# Recognition of an mRNA interferase by a nanobody

The target is an mRNA interferase from the Parcubacteria group, possibly a single domain of it, and the binder is a 116-residue nanobody. All structures and binding outcomes here are computed predictions, with no measured affinities behind them.

Target sequence: MKKGDICVTNLVAGVGHEQYGERPAILISNTKIGIIIVVPLTTNLEALRFPYTLAILPDKRNNLKQKSAALIFHIRAIDEKRVKKIIGRIDKKLQEKIDKVIKEMLGL

Starting nanobody: QLQLVESGGGLVQAGGSLRLSCTASGSALIMGWFRQGPGKEREFVAYIVIESGRKYYADSVKGRFTISRDNAKNTLYLQMNSLKSEDTAVYYCAAIVDSENFETVWGKGTRVTVSS

Predicted complex (target, then binder):
């Protein structure tokens, strides 16, 4: 697992796991201590009205089924064991856009 | 099924102040305010991250507006000071729910009119 991977993960604990809580997320950092830093994705495009979000279009590399929003304001650490599979990767241009938003959000 | 109810809108003179309230029926990941002026698109005003209390403001309102939350009353506030005619809009409370797909919920809106 490396930066830019799109991971299907369980971000929200709940009953009925396959239909609830399994969402794509972008891997931002692998801490190498069993914890990964991710940005969740949603198909709720109204989220794009909020600051620190980015639109992601489906393509051959990322394997997303539809247009999605990256919820950068909801960047989080999760146990790497919550990762069910890797479905694709974001391109370098999008990685750079995400990095810029993270730096701005964190004041770096 | 989160529900949001706004109040506090009205008519106010330029330079004046107004306080908007939004009562939530449940919990959210973030709560915030958007506004839609005459003939304009709905735009972001401010939000607060519920868990951390971290606040974010649009540049156009920074220093004039303050977002806050009363956890005991589950109520979000927007204190609007130094109001300008450009602040005239319908103000909407909004939330992103920490749900399966991070759904967005909107209130009905409350009208604010700033007279010159």
């Amino acid at each position: 697992m490396k930066k830019g991977d799109i991971c299907v993960t369980n971000l929200v604990a709940g009953v009925g796991h396959e239909q609830y809580g399994e969402r794509p997320a972008i891997l931002i950092s692998n801490t190498k201590i069993g914890i990964i830093i991710v940005v969740p994705l949603t198909t709720n495009l109204e989220a794009l009205r909020f600051p620190y979000t980015l639109a992601i279009l489906p393509d051959k590399r990322n394997n997303l089924k539809q247009k999605s929003a990256a919820l950068i304001f909801h960047i989080r650490a999760i146990d790497e064991k919550r990762v069910k599979k890797i479905i694709g990767r974001i391109d370098k241009k999008l990685q750079e856009k995400i990095d810029k938003v993270i730096k701005e959000m964190l004041g770096l | 099924q989160l529900q949001l109810v706004e109040s506090g809108g009205g008519l106010v003179q330029a330079g004046g102040s107004l306080r908007l309230s939004c009562t939530a029926s449940g919990s959210a990941l973030i709560m915030g305010w958007f506004r839609q002026g005459p003939g304009k698109e709905r735009e972001f005003v401010a939000y607060i991250v519920i868990e951390s209390g971290r606040k974010y403001y649009a540049d156009s309102v920074k220093g004039r507006f303050t977002i806050s939350r009363d956890n005991a009353k589950n109520t979000l506030y927007l204190q609007m000071n130094s109001l300008k005619s450009e602040d005239t809009a319908v103000y909407y409370c909004a939330a992103i729910v920490d749900s399966e797909n991070f759904e967005t919920v909107w209130g009905k809106g409350t009208r604010v009119t700033v007279s010159s």

Numbering is sequential along each chain and follows no antibody scheme.

The starting nanobody covers a hydrophobic patch, target F50, P51, Y52 and F73, with its I30, F34, F44, Y47, Y56 and I96. Binder L29 rests against target H74. In the binder's third variable loop, N101 hydrogen-bonds to target T42 and T43, F102 lies against target P40, T42, L71 and H74, and T104 hydrogen-bonds to target N44. This design is the current lead when the trials begin, and mutations carry forward only when a variant replaces it.

## Trial 1

L29→S, Y56→V and S99→W together are predicted to be strongly deleterious. The first two shrink side chains that meet target H74 and Y52, while tryptophan adds bulk where serine has no steady partner. Lost packing may contribute, but the variant cannot be placed reliably on the target.

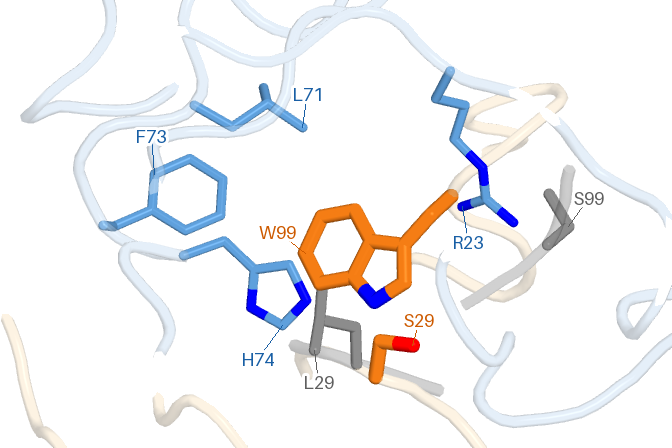
S99→W and L29→S near target R23, L71, F73 and H74, with old side chains in gray, new ones in orange and target residues in blue. Each close-up shows one of several predicted models, with close polar atoms joined by dashes; the text follows the consensus of the predictions, so the two can differ.

## Trial 2

L29→N with S99→E gives a far poorer predicted binder. A polar amide replaces the leucine lying against target H74, and position 99 acquires a charge. No dependable binding geometry emerges, so a need for hydrocarbon at binder position 29 is only an inference.

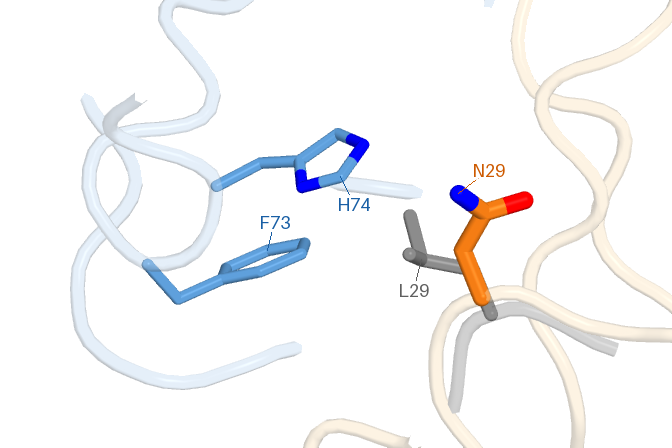
L29→N beside target F73 and H74.

## Trial 3

S99→G and N101→T are predicted to be deleterious as a pair. Binder G99 gains a backbone hydrogen bond to target R23. Binder T101 keeps the backbone bond to target T42 but loses asparagine's other bonds to T42 and T43 and its packing against R23. Threonine may be too short to supply that network.

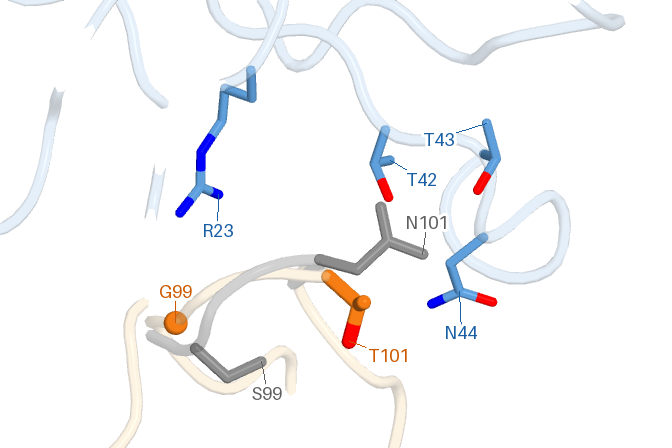
N101→T and S99→G with target R23, T42, T43 and N44.

## Trial 4

With E100→F and N101→G, the nanobody is a poorer predicted binder. Phenylalanine exchanges glutamate's contact with target Y20 for G21 and R23. Glycine retains only the backbone bond to target T42, and binder Y47 loses touch with target F50. The new packing apparently fails to repay these losses.

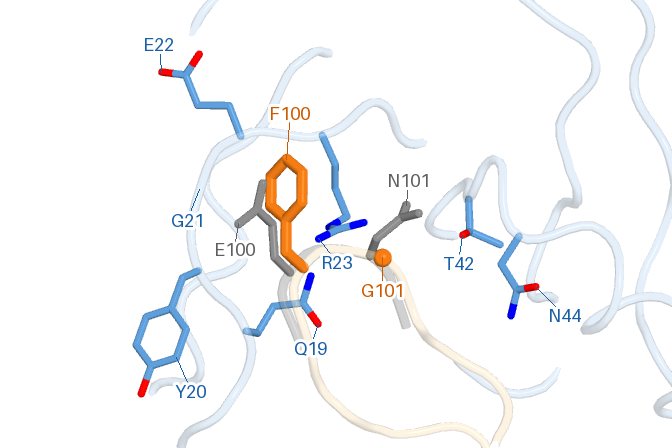
E100→F and N101→G with target Q19 through R23, T42 and N44.

## Trial 5

Combining Y56→W, E100→Y and T104→F is predicted to be severely deleterious. Larger aromatics replace residues that contact target Y52, Y20 and N44, respectively, and phenylalanine lacks threonine's hydrogen-bonding hydroxyl. Crowding is possible, but the modelled complex is too uncertain to show it.

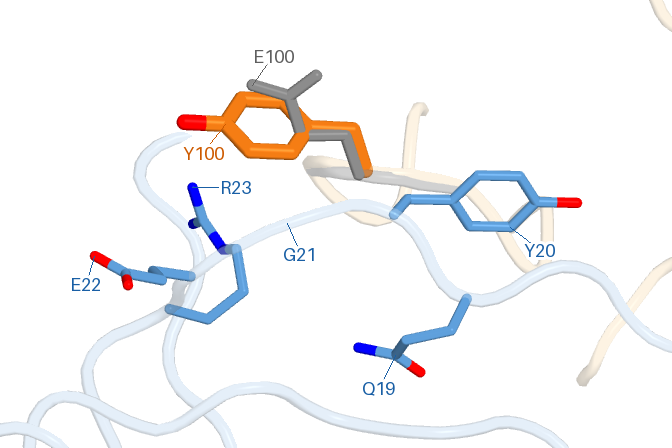
E100→Y beside target Q19 through R23.

## Trial 6

E100→G with N101→D is predicted to be neutral, and the current lead stays. Glycine gives up contact with target Y20 but preserves the backbone bond to R23. Aspartate, shaped much like asparagine, still hydrogen-bonds to target T42 and T43, which may explain why it is tolerated. Binder D98 also gains a salt bridge to target R23.

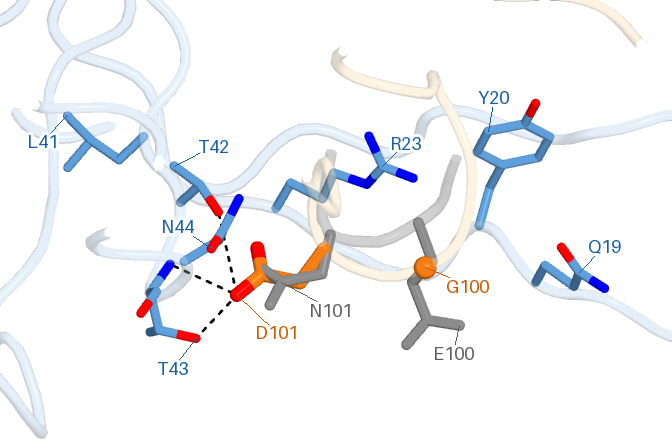
N101→D and E100→G with target Y20, R23, T42 and T43.

## Trial 7

L29→V and E100→G yield a better predicted binder, which becomes the current lead. Valine maintains a nonpolar contact with target H74, and glycine keeps the backbone bond to target R23. Binder E51 gains a salt bridge to target R76, and binder N101 settles against target T42. Smaller residues may let the loops seat more favorably, though neither mutation is tested alone.

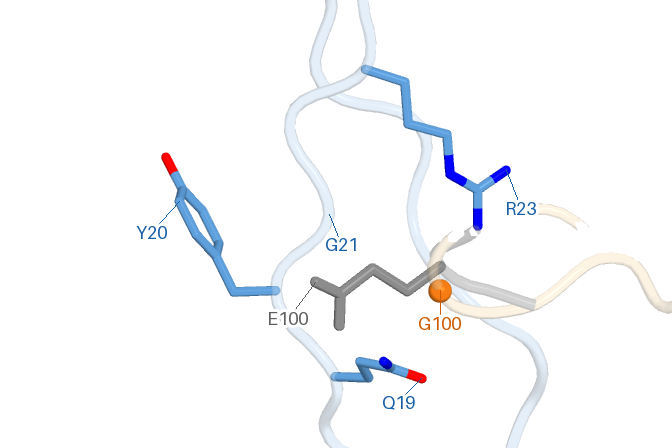
E100→G near target Q19, Y20, G21 and R23.

## Trial 8

Y56→N, D98→W and T104→D are jointly predicted to be strongly deleterious. The ring facing target Y52 disappears, and a bulky indole replaces an aspartate that only grazes target G14. Binder D104 might also repel nearby target E46, although the variant's own placement is unresolved.

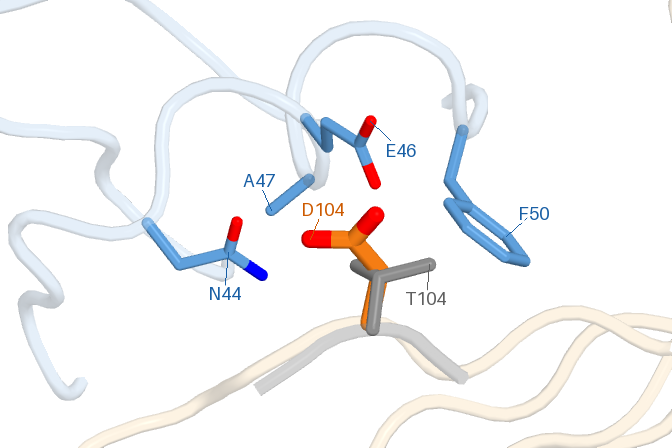
T104→D, laid onto the earlier design's pose, with target N44, E46, A47 and F50.

## Trial 9

The variant carrying I30→M and D98→H is a poorer predicted binder. Methionine meets target F50 and F73 as isoleucine does, and histidine reaches target Y20. Binder V29 gains contact with target F73, while binder N101 loses its packing against target T42. These mixed changes do not clearly explain the decline.

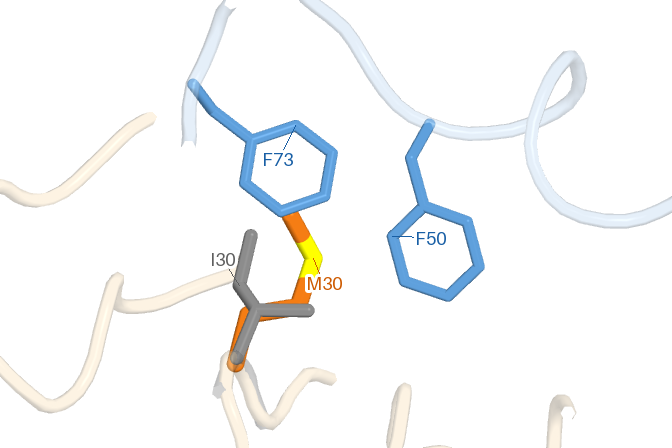
I30→M beside target F50 and F73.

## Trial 10

Pairing S99→Y with F102→L is predicted to be highly deleterious. Binder S99 has no lasting contact, whereas the F102 ring spans target P40, T42, L71 and H74. Leucine plausibly cannot cover that surface, but there is no trustworthy model of the complex, and tyrosine may share responsibility.

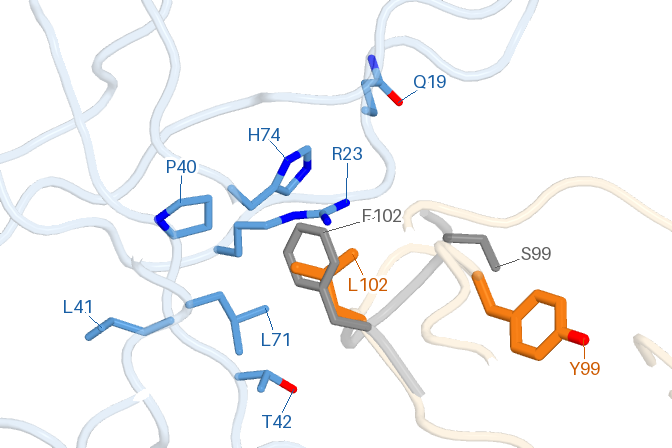
F102→L and S99→Y with target R23, P40, T42, L71 and H74.

## Trial 11

Y47→L, I96→W and F102→L make a much poorer predicted binder. Binder L102 keeps the backbone bond to target N44 but none of the ring's packing. Binder L47 leaves target P51 for F73, and binder W96 leaves target F73 for L71. Binder V29 and I30 lose target H74 and F50, respectively, and binder R42 approaches the like charge of target R49. The pattern suggests that shape matters here as well as hydrophobicity.

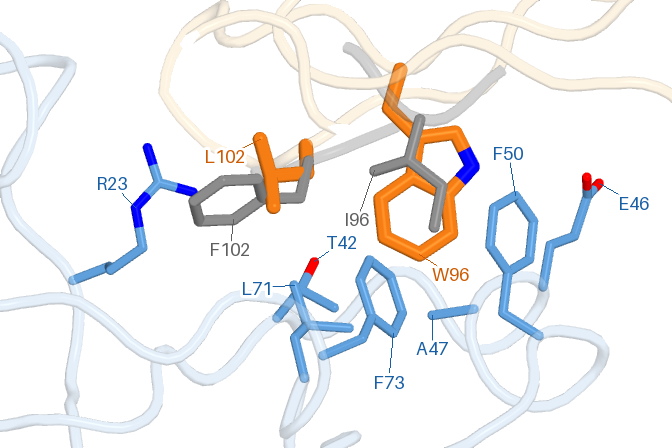
F102→L and I96→W with target T42, A47, F50, L71 and F73.

## Trial 12

R54→Q with E103→S is predicted to be beneficial, and both enter the current lead. Binder position 54 has no steady partner before or after, and 103 still only brushes target N44. Elsewhere, binder Y56 and W106 gain packing against target M105 and E46, respectively, while binder N101 loses some contact with target T42 and T43. Removing a negative charge near target E46 might help, but the direct contacts do not explain the gain.

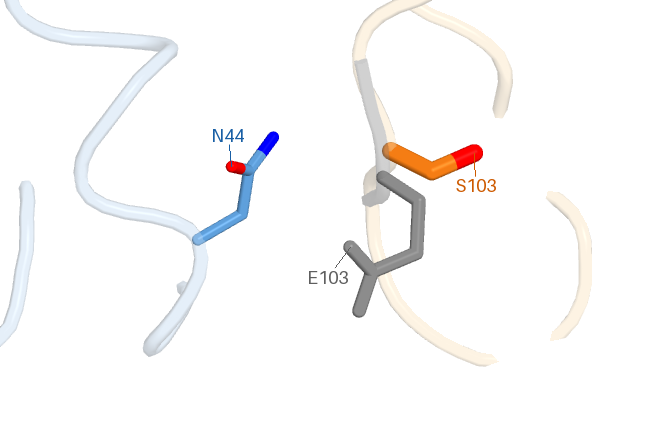
E103→S beside target N44.

## Trial 13

Together, Y56→H, I96→M and D98→G are predicted to be strongly deleterious. Histidine contacts target P51 and Y52 but loses M105, and methionine adds target L71 to isoleucine's partners. Glycine removes the salt bridge that binder D98 makes to target R23 in the current lead. The lost interactions may matter more than those gained.

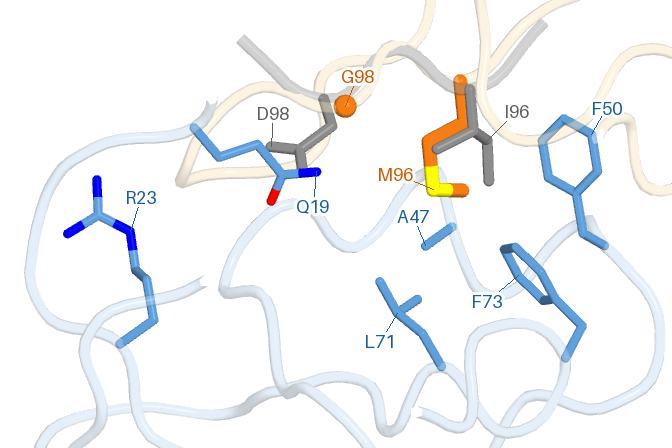
I96→M and D98→G with target R23, A47, F50, L71 and F73.

## Trial 14

D98→E and S103→H produce a far poorer predicted binder. Histidine, like serine, scarcely reaches target N44. Glutamate preserves the charge but trades the salt bridge with target R23 for a hydrogen bond to H74. Side-chain length may therefore matter at binder position 98, although histidine's share is unknown.

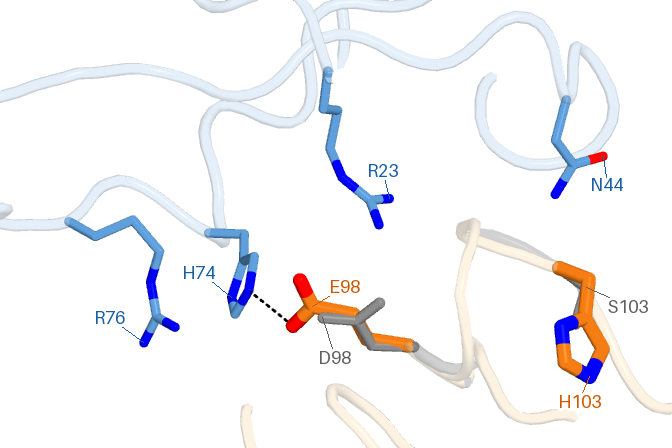
D98→E and S103→H with target R23, N44, H74 and R76.

## Trial 15

Introducing Y47→D, Y56→D and G100→N is predicted to be severely deleterious. Between them, the tyrosines cover target F50, P51, Y52, F73 and M105, while the glycine lies at the fringe of target R23. The variant finds no well-defined position, perhaps because burying carboxylates against a hydrophobic patch is costly.

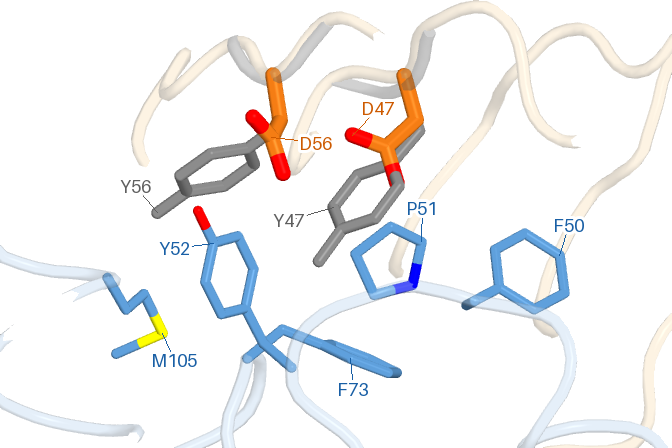
Y47→D and Y56→D, laid onto the earlier design's pose, with target F50, P51, Y52, F73 and M105.

## Trial 16

With S103→Q and T104→Y, the design is a much poorer predicted binder. Binder S103 is peripheral, but T104 hydrogen-bonds to target N44 and rests against E46. Tyrosine may be too large for that site, though the new contacts cannot be assigned with confidence.

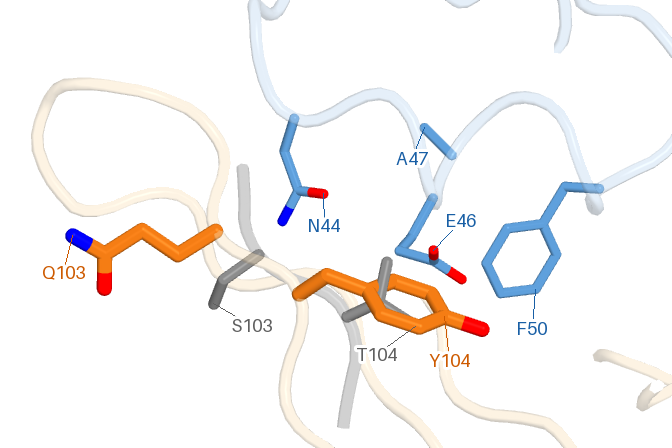
T104→Y and S103→Q with target N44, E46, A47 and F50.

## Trial 17

D98→E with T104→I is predicted to be deleterious. Glutamate again fails to keep the bridge to target R23. Isoleucine lies against target N44, E46, A47 and F50 but forfeits the hydrogen bond to N44, and binder I96 loses target A47. Broader packing seems not to compensate for the missing polar interactions.

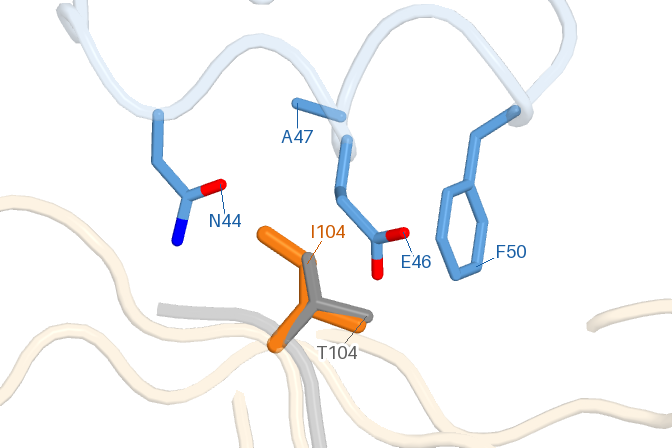
T104→I among target N44, E46, A47 and F50.

## Trial 18

I30→V, V49→L and T104→N give a better predicted binder, and all three join the current lead. Binder V30 retains target F50 and F73, while the longer L49 turns a glancing contact with F73 into packing. Binder N104 keeps the bond to target N44 and adds hydrogen bonds to the backbone of E46 and A47, suggesting that its amide suits this helix. Binder Y56 also gains a bond to the backbone of target M105. The credit cannot be divided among the mutations.

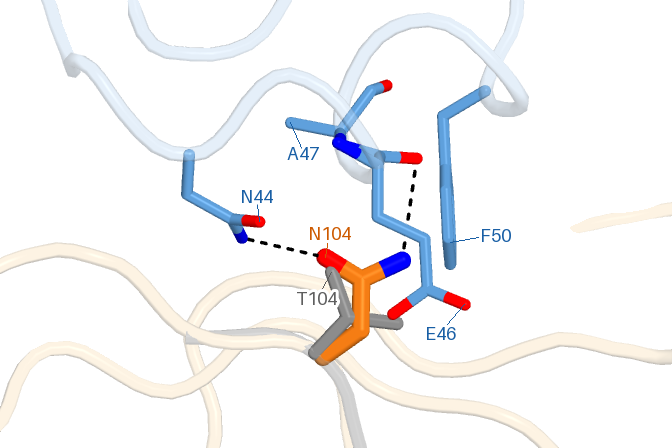
T104→N among target N44, E46, A47 and F50.

## Trial 19

Y56→H, I96→V and S99→L are predicted to be strongly deleterious in combination. Smaller residues replace the tyrosine against target Y52 and M105 and the isoleucine against target A47, F50 and F73, while leucine adds bulk near target Q19. Thinner hydrophobic coverage is a possible cause, but the binding geometry is too uncertain to tell.

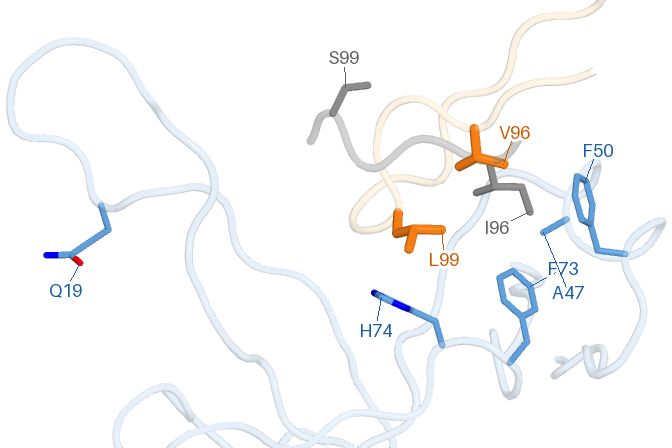
I96→V and S99→L with target Q19, A47, F50, F73 and H74.

## What the target wants from a binder

The best design comes from trial 18 and is a far better predicted binder than the start, with a confidently modelled interface. It carries L29→V, I30→V, V49→L, R54→Q, E100→G, E103→S and T104→N.

Final sequence: QLQLVESGGGLVQAGGSLRLSCTASGSAVVMGWFRQGPGKEREFVAYILIESGQKYYADSVKGRFTISRDNAKNTLYLQMNSLKSEDTAVYYCAAIVDSGNFSNVWGKGTRVTVSS

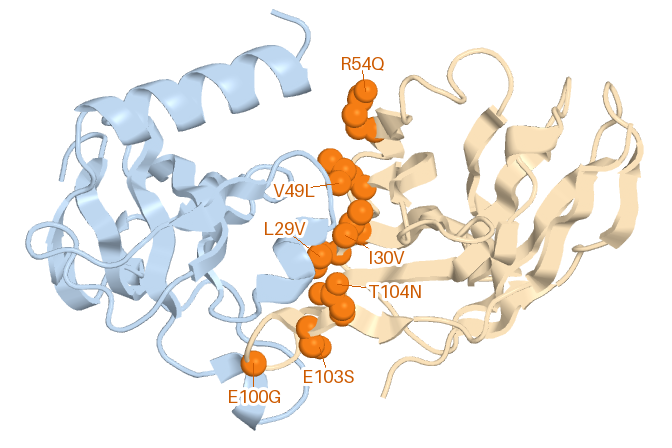
The whole final complex, with the target pale blue, the binder pale orange and side chains that differ from the start as orange spheres.

The predictions favor closely fitted hydrophobic cover over target F50, P51, Y52 and F73, supplied by aromatics at binder positions 34, 44, 47 and 56 and branched aliphatics at 30, 49 and 96. They also favor valine at binder position 29 against target H74, and phenylalanine at 102 across target P40, T42, L71 and H74.

Around this core, they favor polar groups of suitable reach: binder D98 and E51 opposite target R23 and R76, asparagine or possibly aspartate at 101 for target T42 and T43, and asparagine at 104 for target N44, E46 and A47. Binder W106 engages target E46 and R49, and small residues appear to suit binder positions 100 and 103.

The predictions disfavor variants that replace binder Y47, Y56, D98 or F102, make position 29 polar, strip the hydrogen bonds from 101 or put an aromatic at 104. Because every trial combines mutations, these preferences for individual positions remain inferences.